Side chains at the interface of a nanobody and an acyl-CoA thioesterase

The target is an acyl-CoA thioesterase from Chloroflexota, possibly a single domain of it: MPLPEGFRHETPISVRFADIDIMGHVNHAKYLTYMEQARIHYVQQVCSWQGNWDTLGLILAHVEVDYMLPVIFGDAVTVYTRCVRLGTKSFDLEYVMFRQHMSAAPEAVARAKTVMVAYDYQKRVSAPVPDSWRHAILEYEPELAQE

The starting binder is a nanobody (VHH): QVQLVESGGGLVQAGGSLRLSCAASGNNAIINDYGWYRQTPGSQRELVATIILVPGSTAGNTNYVDSVKGRFTISGDNAKNTVYLQMSSLKPEDTAVYYCNLITFDVEDEEDKSYWGQGTQVTVSS

Predicted structure:
Amino acid sequence: MPLPEGFRHETPISVRFADIDIMGHVNHAKYLTYMEQARIHYVQQVCSWQGNWDTLGLILAHVEVDYMLPVIFGDAVTVYTRCVRLGTKSFDLEYVMFRQHMSAAPEAVARAKTVMVAYDYQKRVSAPVPDSWRHAILEYEPELAQE
Amino acid sequence: QVQLVESGGGLVQAGGSLRLSCAASGNNAIINDYGWYRQTPGSQRELVATIILVPGSTAGNTNYVDSVKGRFTISGDNAKNTVYLQMSSLKPEDTAVYYCNLITFDVEDEEDKSYWGQGTQVTVSS
């Protein structure tokens, strides 16, 4: 299936049986967990983040989610992620989560936006988004560079 | 206006325990980095422990100075806008005024702000 317009980063998600509530649906709180996995995957691949928290911390400061359709066990789930704003000390990520049930066409099940704040845990202060991250994101996200 | 009020200090025998509380009022920030500091006369304030509280989480990101690791525990109660310092196995060198600090970050203007309480005395006798 073609990517959602404006997205190019994708993260496949393994839906676990433990994610399913008594109604047979993935608990809505787990949608945020899937998006967290996609966020980490994005910064590892786009920003070459090595998992070293000594260099840069990221704090989730705000979340908006639109829940559109349920996810059930056996669905193939993919999260698409893009950066839509770069500030000095923060940036926004946007997410679209898709399901594919059996042979049906993939469907969007949620859309979200998160505000991420760069933070120096040792100095206890917000920190600039590193120049290397800024450069990498602007190269990866041509729509963002067209200010 | 953000205000921090410490409580729970007092006199205790070496080896004893105390629980300090820091209650915050007037704070609407989403990112809250709390710290406990201590100070003896003639010295600068020393960081003791920190916790960063994230809304909707039952656990915070904590850090401790080496001299208190294993003896002190910092925790938070988001429902009460309160953080605690559980102090155990207290030693005379833990005697100090203990201060609560709060650092907040405003995403809109990208500005950090720092607030301090008035302090609470802890005295550990031998």

The site on the target includes strand residues I59, A61, S90, V115, V117, Y119, R124, V125 and S126, along with loop residues G87, T88, K89 and Y121. Numbering runs sequentially along each chain and follows no antibody scheme. Nobody has measured binding here: every structure and effect is a computed prediction. Each mutant carries one swap in the binder and is compared with the baseline, the best design up to that point.

Is the effect of N28D on interface affinity enhancing, neutral or detrimental? Prediction: neutral. This CDR1 position makes no lasting contact with the target as either asparagine or aspartate, so the added negative charge has no evident partner. The starting design remains the baseline.

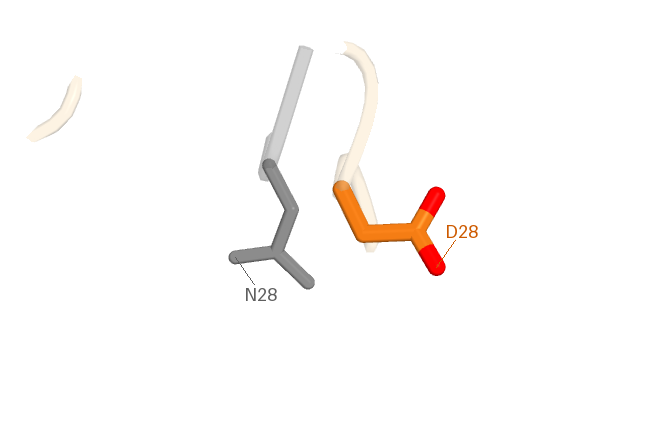
N28D is shown with no target residue near enough to draw; in the close-ups, the old side chain is gray, the new one orange and target residues blue. Each close-up shows one of several predicted models, with close polar atoms joined by dashes; the description keeps to bonds found in a majority of the models.

What verdict would you give G35L for binding the target? Prediction: strongly unfavourable; binding drops sharply. G35, in CDR1, only grazes the target's R124, yet with leucine the model cannot place the binder reliably. Glycine has no side chain, so a likely reading is that leucine crowds R124 or the binder residues around it. G35 stays.

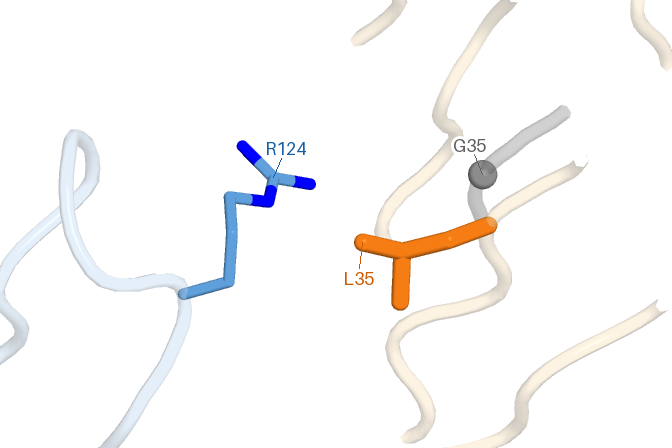
G35L is shown beside the target's R124.

Does binding rise after Y34F? Prediction: no, it stays about flat. This CDR1 residue just brushes the target's R124 before and after the swap. Phenylalanine keeps the ring and drops the hydroxyl, which suggests the hydroxyl contributes little. The baseline keeps Y34.

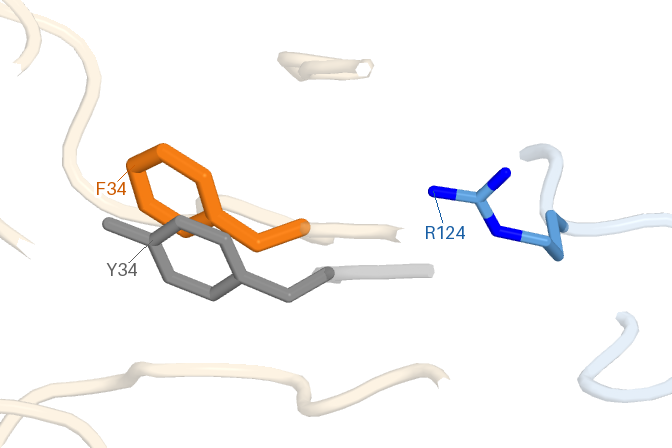
Y34F is shown beside the target's R124.

True or false: D33L would cost the binder some of its binding. Prediction: true, and the loss is large. D33, in CDR1, hydrogen-bonds to the target's Y119, forms a salt bridge and a backbone hydrogen bond with R124, and rests against both. With leucine, no dependable complex emerges. Leucine is branched much like aspartate, but its side chain cannot hydrogen-bond, so it probably leaves polar target groups without a partner. The swap is dropped.

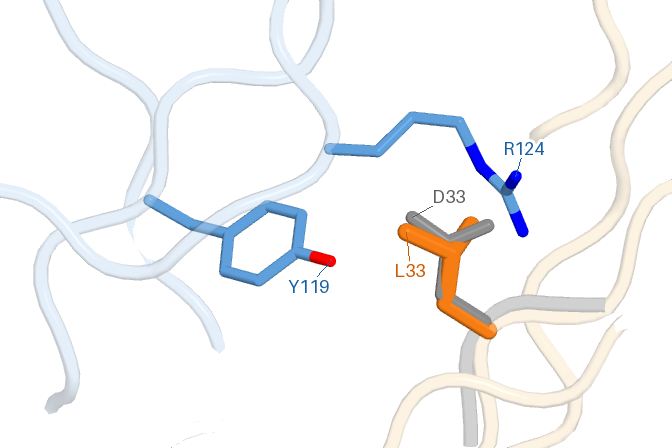
D33L is overlaid on the earlier design's pose, with the target's Y119 and R124.

Which bin does I30V belong in: stronger binder, weaker binder or no change? Prediction: stronger binder. Isoleucine and valine at this CDR1 position both lie against the target's A61, so the contacts do not explain the gain. Valine is one carbon smaller and may simply sit more comfortably. I30V joins the baseline.

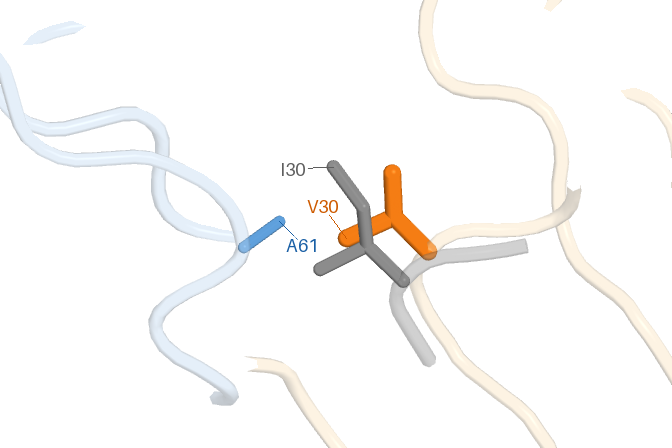
I30V is shown with the target's A61.

How would you classify N101P: enhancing, neutral or detrimental to affinity? Prediction: detrimental. N101, in CDR3, hydrogen-bonds to the target's R124, whereas proline has no persistent contact with the target. Proline removes the side-chain amide and also constrains the backbone, and either could account for the loss. N101 is retained.

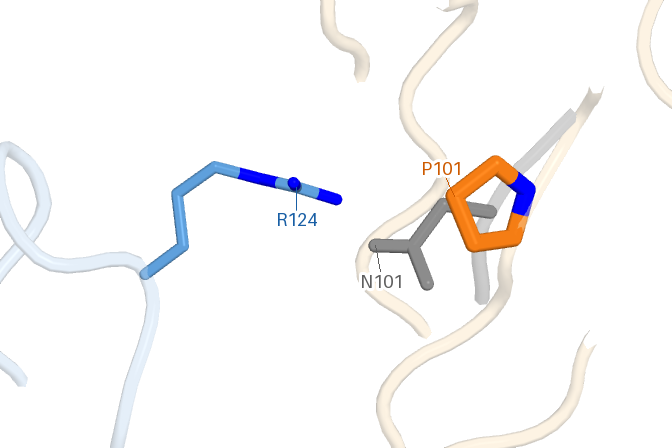
N101P is shown with the target's R124.

What is your verdict on D112Y? Prediction: very unfavourable; binding goes far down. D112, in CDR3, makes a salt bridge with the target's K89, nestles against V125 and S126, and hydrogen-bonds to both the side chain and the backbone of S126. The tyrosine mutant finds no convincing placement. A large neutral ring presumably cannot replace a compact carboxylate that serves several partners at once. D112 stays.

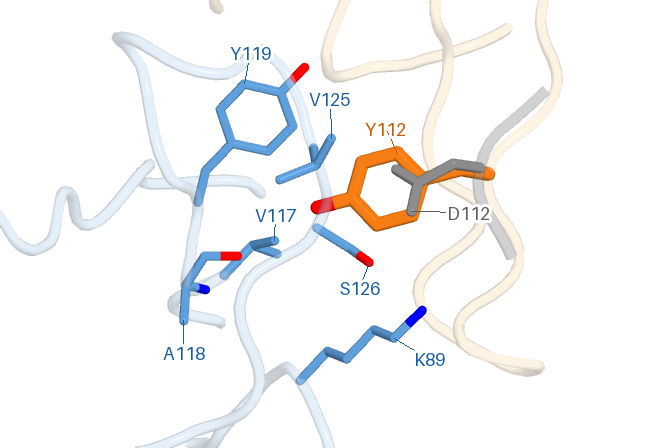
D112Y is shown among the target's K89, V117, A118, Y119, V125 and S126.

Can you determine whether binding rises after Y34D? Prediction: no, it falls steeply. Y34 has only its glancing contact with the target's R124, but aspartate leaves the model unsure how the proteins meet. That contact explains little. Since phenylalanine is tolerated, the ring may support the binder's own structure in a way a small charged group cannot. The baseline is unchanged.

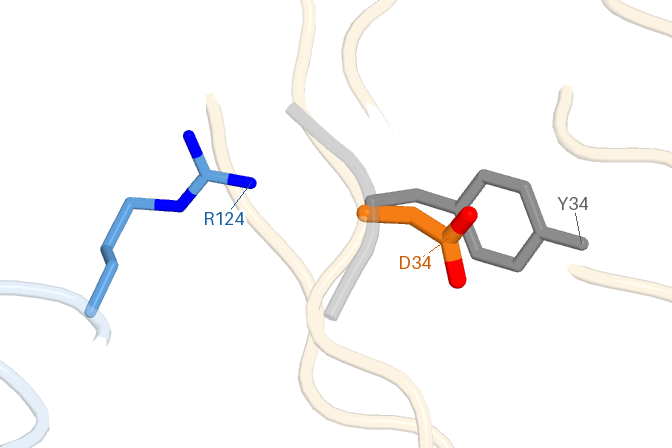
Y34D is overlaid on the earlier design's pose, near the target's R124.

True or false: Y34W would give up some binding to the target. Prediction: false; binding is roughly retained. Tryptophan skims the target's R124 just as tyrosine does. Elsewhere, the binder's N61 loses contact with the target's Y121, at no clear cost. Taken together, the swaps at position 34 suggest that it needs an aromatic ring but is not particular about which. Y34 remains.

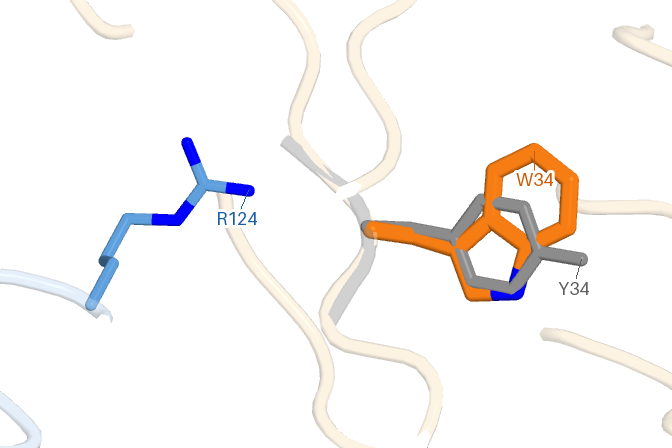
Y34W is shown beside the target's R124.

Would you sort E110G as a stronger binder, a weaker binder or no change? Prediction: weaker binder. E110, in CDR3, lies along the target's G87, T88 and K89, and hydrogen-bonds to the backbone of T88, K89 and S90 and to the S90 side chain. Glycine manages only a backbone hydrogen bond with K89. A carboxylate is well suited to gathering a loop's backbone NH groups, and losing that network is the likely cost. E110 is kept.

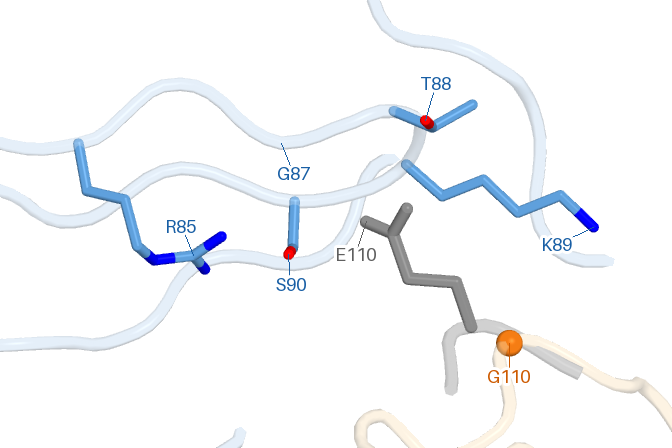
E110G is shown with the target's R85, G87, T88, K89 and S90.

Is D33E enhancing, neutral or detrimental for affinity? Prediction: strongly detrimental. Glutamate still touches the target's R124 and keeps the salt bridge, but loses the hydrogen bond to Y119 and the backbone hydrogen bond with R124. The disturbance spreads: the binder's N101 and I103 let go of R124, and its D112 leaves the target's V125. One extra methylene appears to upset a close fit, even with the charge preserved. The swap is not adopted.

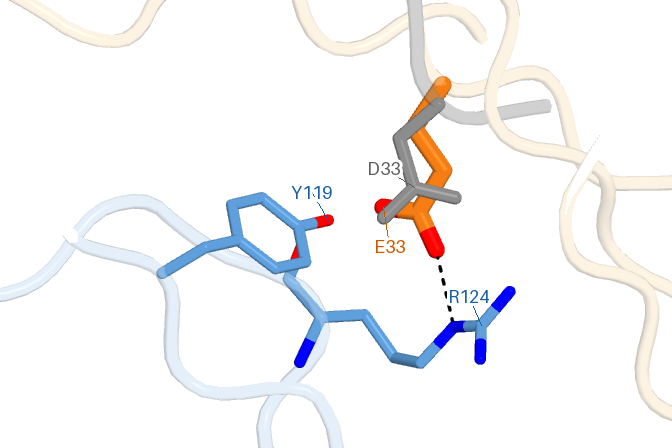
D33E is shown with the target's Y119 and R124.

What verdict does E110D earn? Prediction: unfavourable; binding goes down. Of glutamate's contacts with the target's G87 to S90 stretch, aspartate keeps only the packing against K89, and none of the hydrogen bonds. The binder's N61 also parts from the target's Y121. The shorter side chain probably cannot reach the loop backbone, so, as with glycine, the network is lost. E110 stays.

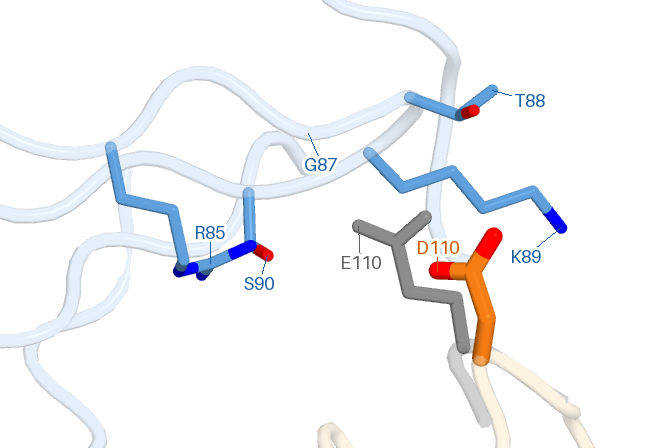
E110D is shown with the target's R85, G87, T88, K89 and S90.

Does D33N make binding rise? Prediction: yes, it rises. Asparagine gives up the salt bridge with the target's R124 and the packing against Y119, but hydrogen-bonds to both residues and keeps the backbone hydrogen bond and packing with R124. The binder's I103 also gains contact with the target's V125. Set beside leucine and glutamate, this suggests that the position needs a polar group of aspartate's length and shape more than it needs a charge. D33N joins I30V in the baseline.

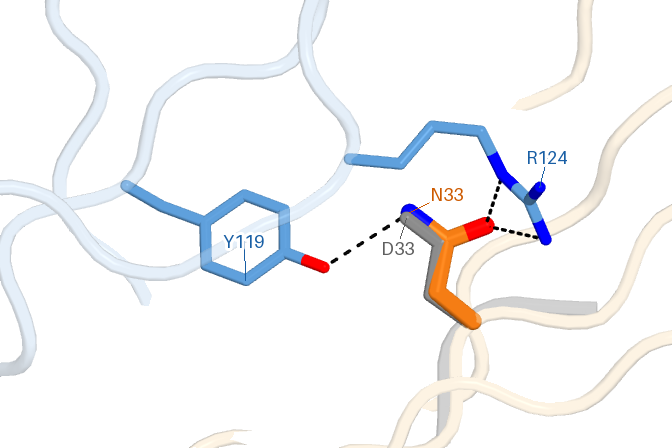
D33N is shown with the target's Y119 and R124.

True or false: P55R would cost the binder some binding. Prediction: false; it gains binding. Neither proline nor arginine at this CDR2 position holds a contact with the target. However, the binder's neighbouring V54 now settles against the target's A61, while the binder's N61 loses the target's Y121. The benefit seems indirect, perhaps because removing proline lets the loop rearrange; nothing shows that arginine itself is required. P55R is carried forward with I30V and D33N.

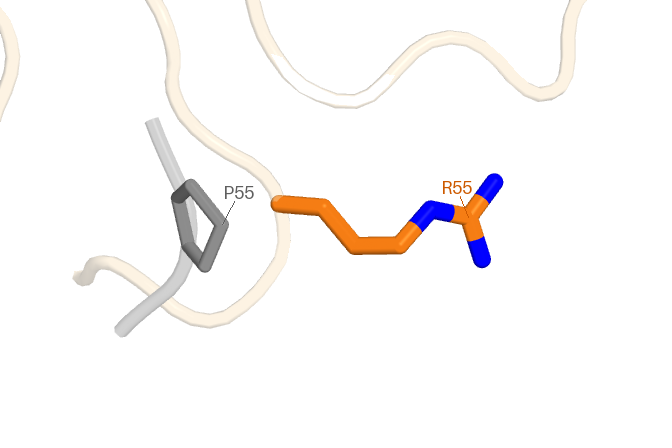
P55R is shown with the old binder laid onto the new pose and no target residue near enough to draw.

Where does D112T go: stronger binder, weaker binder or no change? Prediction: a much weaker binder. Threonine keeps contact with the target's V125 and a hydrogen bond to S126, but loses the K89 salt bridge, the packing against S126 and the bond to its backbone. Threonine is small, so bulk alone is unlikely to explain the losses at this position; the carboxylate itself seems to matter. D112 is retained.

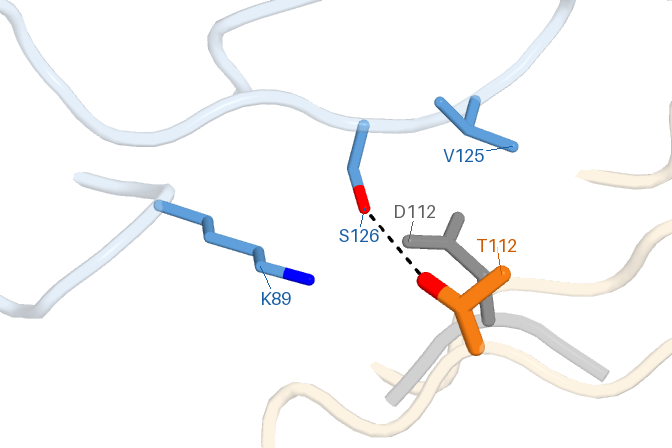
D112T is shown with the target's K89, V125 and S126.

Would you class N33T as enhancing, neutral or detrimental to affinity? Prediction: detrimental. Threonine still hydrogen-bonds to the target's Y119 and leans on R124, but both hydrogen bonds with R124 disappear. The binder's I31 and V54 also come away from the target's A61, and its I103 from R124. A single hydroxyl on a shorter, branched side chain apparently cannot link both partners as the amide does. N33 stays.

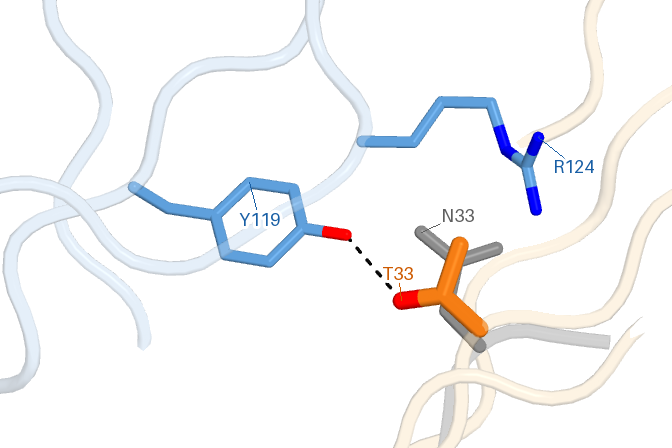
N33T is shown with the target's Y119 and R124.

What verdict would you give D112Y on the present baseline, which includes D33N and P55R? Prediction: strongly unfavourable; binding falls a long way. Aspartate's ties to the target's K89, V125 and S126 again give way to a complex the model cannot settle. The improvements elsewhere evidently do not make up for losing this carboxylate, and the baseline keeps it.

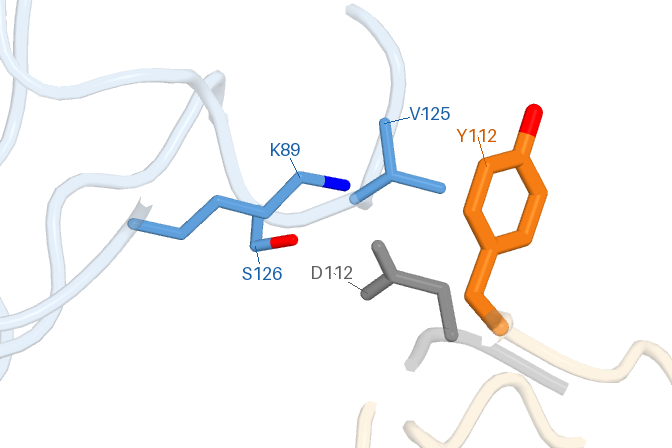
D112Y is overlaid on the earlier design's pose, with the target's K89, V125 and S126.

Does binding go up after F105M? Prediction: no, it stays about level. F105, in CDR3, rests on the target's K89, V117 and S126, and methionine keeps the latter two. A flexible nonpolar chain seems to cover this patch about as well as a ring. With no clear gain, F105 remains.

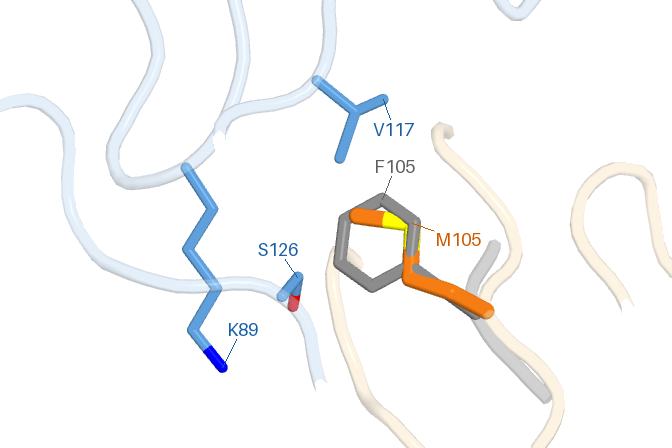
F105M is shown with the target's K89, V117 and S126.

The best design overall carries I30V, D33N and P55R. It is predicted to bind far better than the start, and the model is confident of its interface. Its sequence is: QVQLVESGGGLVQAGGSLRLSCAASGNNAVINNYGWYRQTPGSQRELVATIILVRGSTAGNTNYVDSVKGRFTISGDNAKNTVYLQMSSLKPEDTAVYYCNLITFDVEDEEDKSYWGQGTQVTVSS

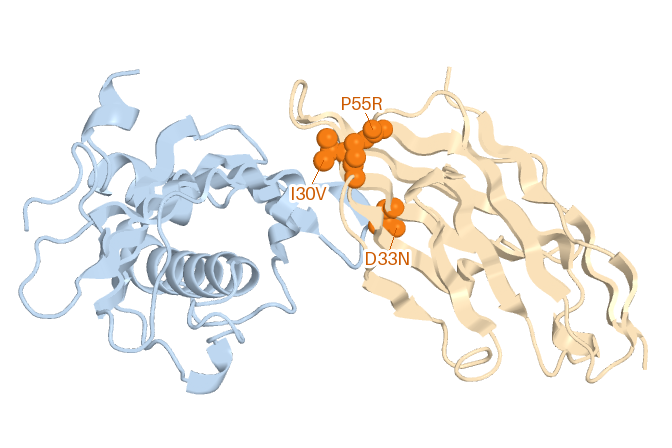
The whole final complex is shown with the target pale blue, the binder pale orange and the side chains that differ from the start as orange spheres.

So what does this target want from a binder? The predictions favour a close-fitting polar group at binder position 33, best of all asparagine, linking the target's Y119 and R124. The binder's Y37 and N101 add hydrogen bonds to R124, while T50 and I103 lie against it. In CDR3, the predictions favour two carboxylates: glutamate at 110, long enough to reach the target's T88 to S90 backbone, and aspartate at 112, joining the target's K89 and S126.

Nonpolar contacts complete the modelled interface. The binder's V30, I31 and V54 gather on the target's A61, I52 meets Y119 and Y121, and V107 meets V115, though of these only position 30 is varied here, with valine preferred. Binder position 105 accepts phenylalanine or methionine, and arginine at 55 does better than proline without a contact of its own.

The predictions argue against leucine in place of the binder's G35, aspartate in place of the ring at 34, proline at 101, and giving up either CDR3 carboxylate. They also warn that matching charge is not enough: glutamate at 33 and aspartate at 110 each keep the starting charge, change the reach by one carbon, and lose predicted binding.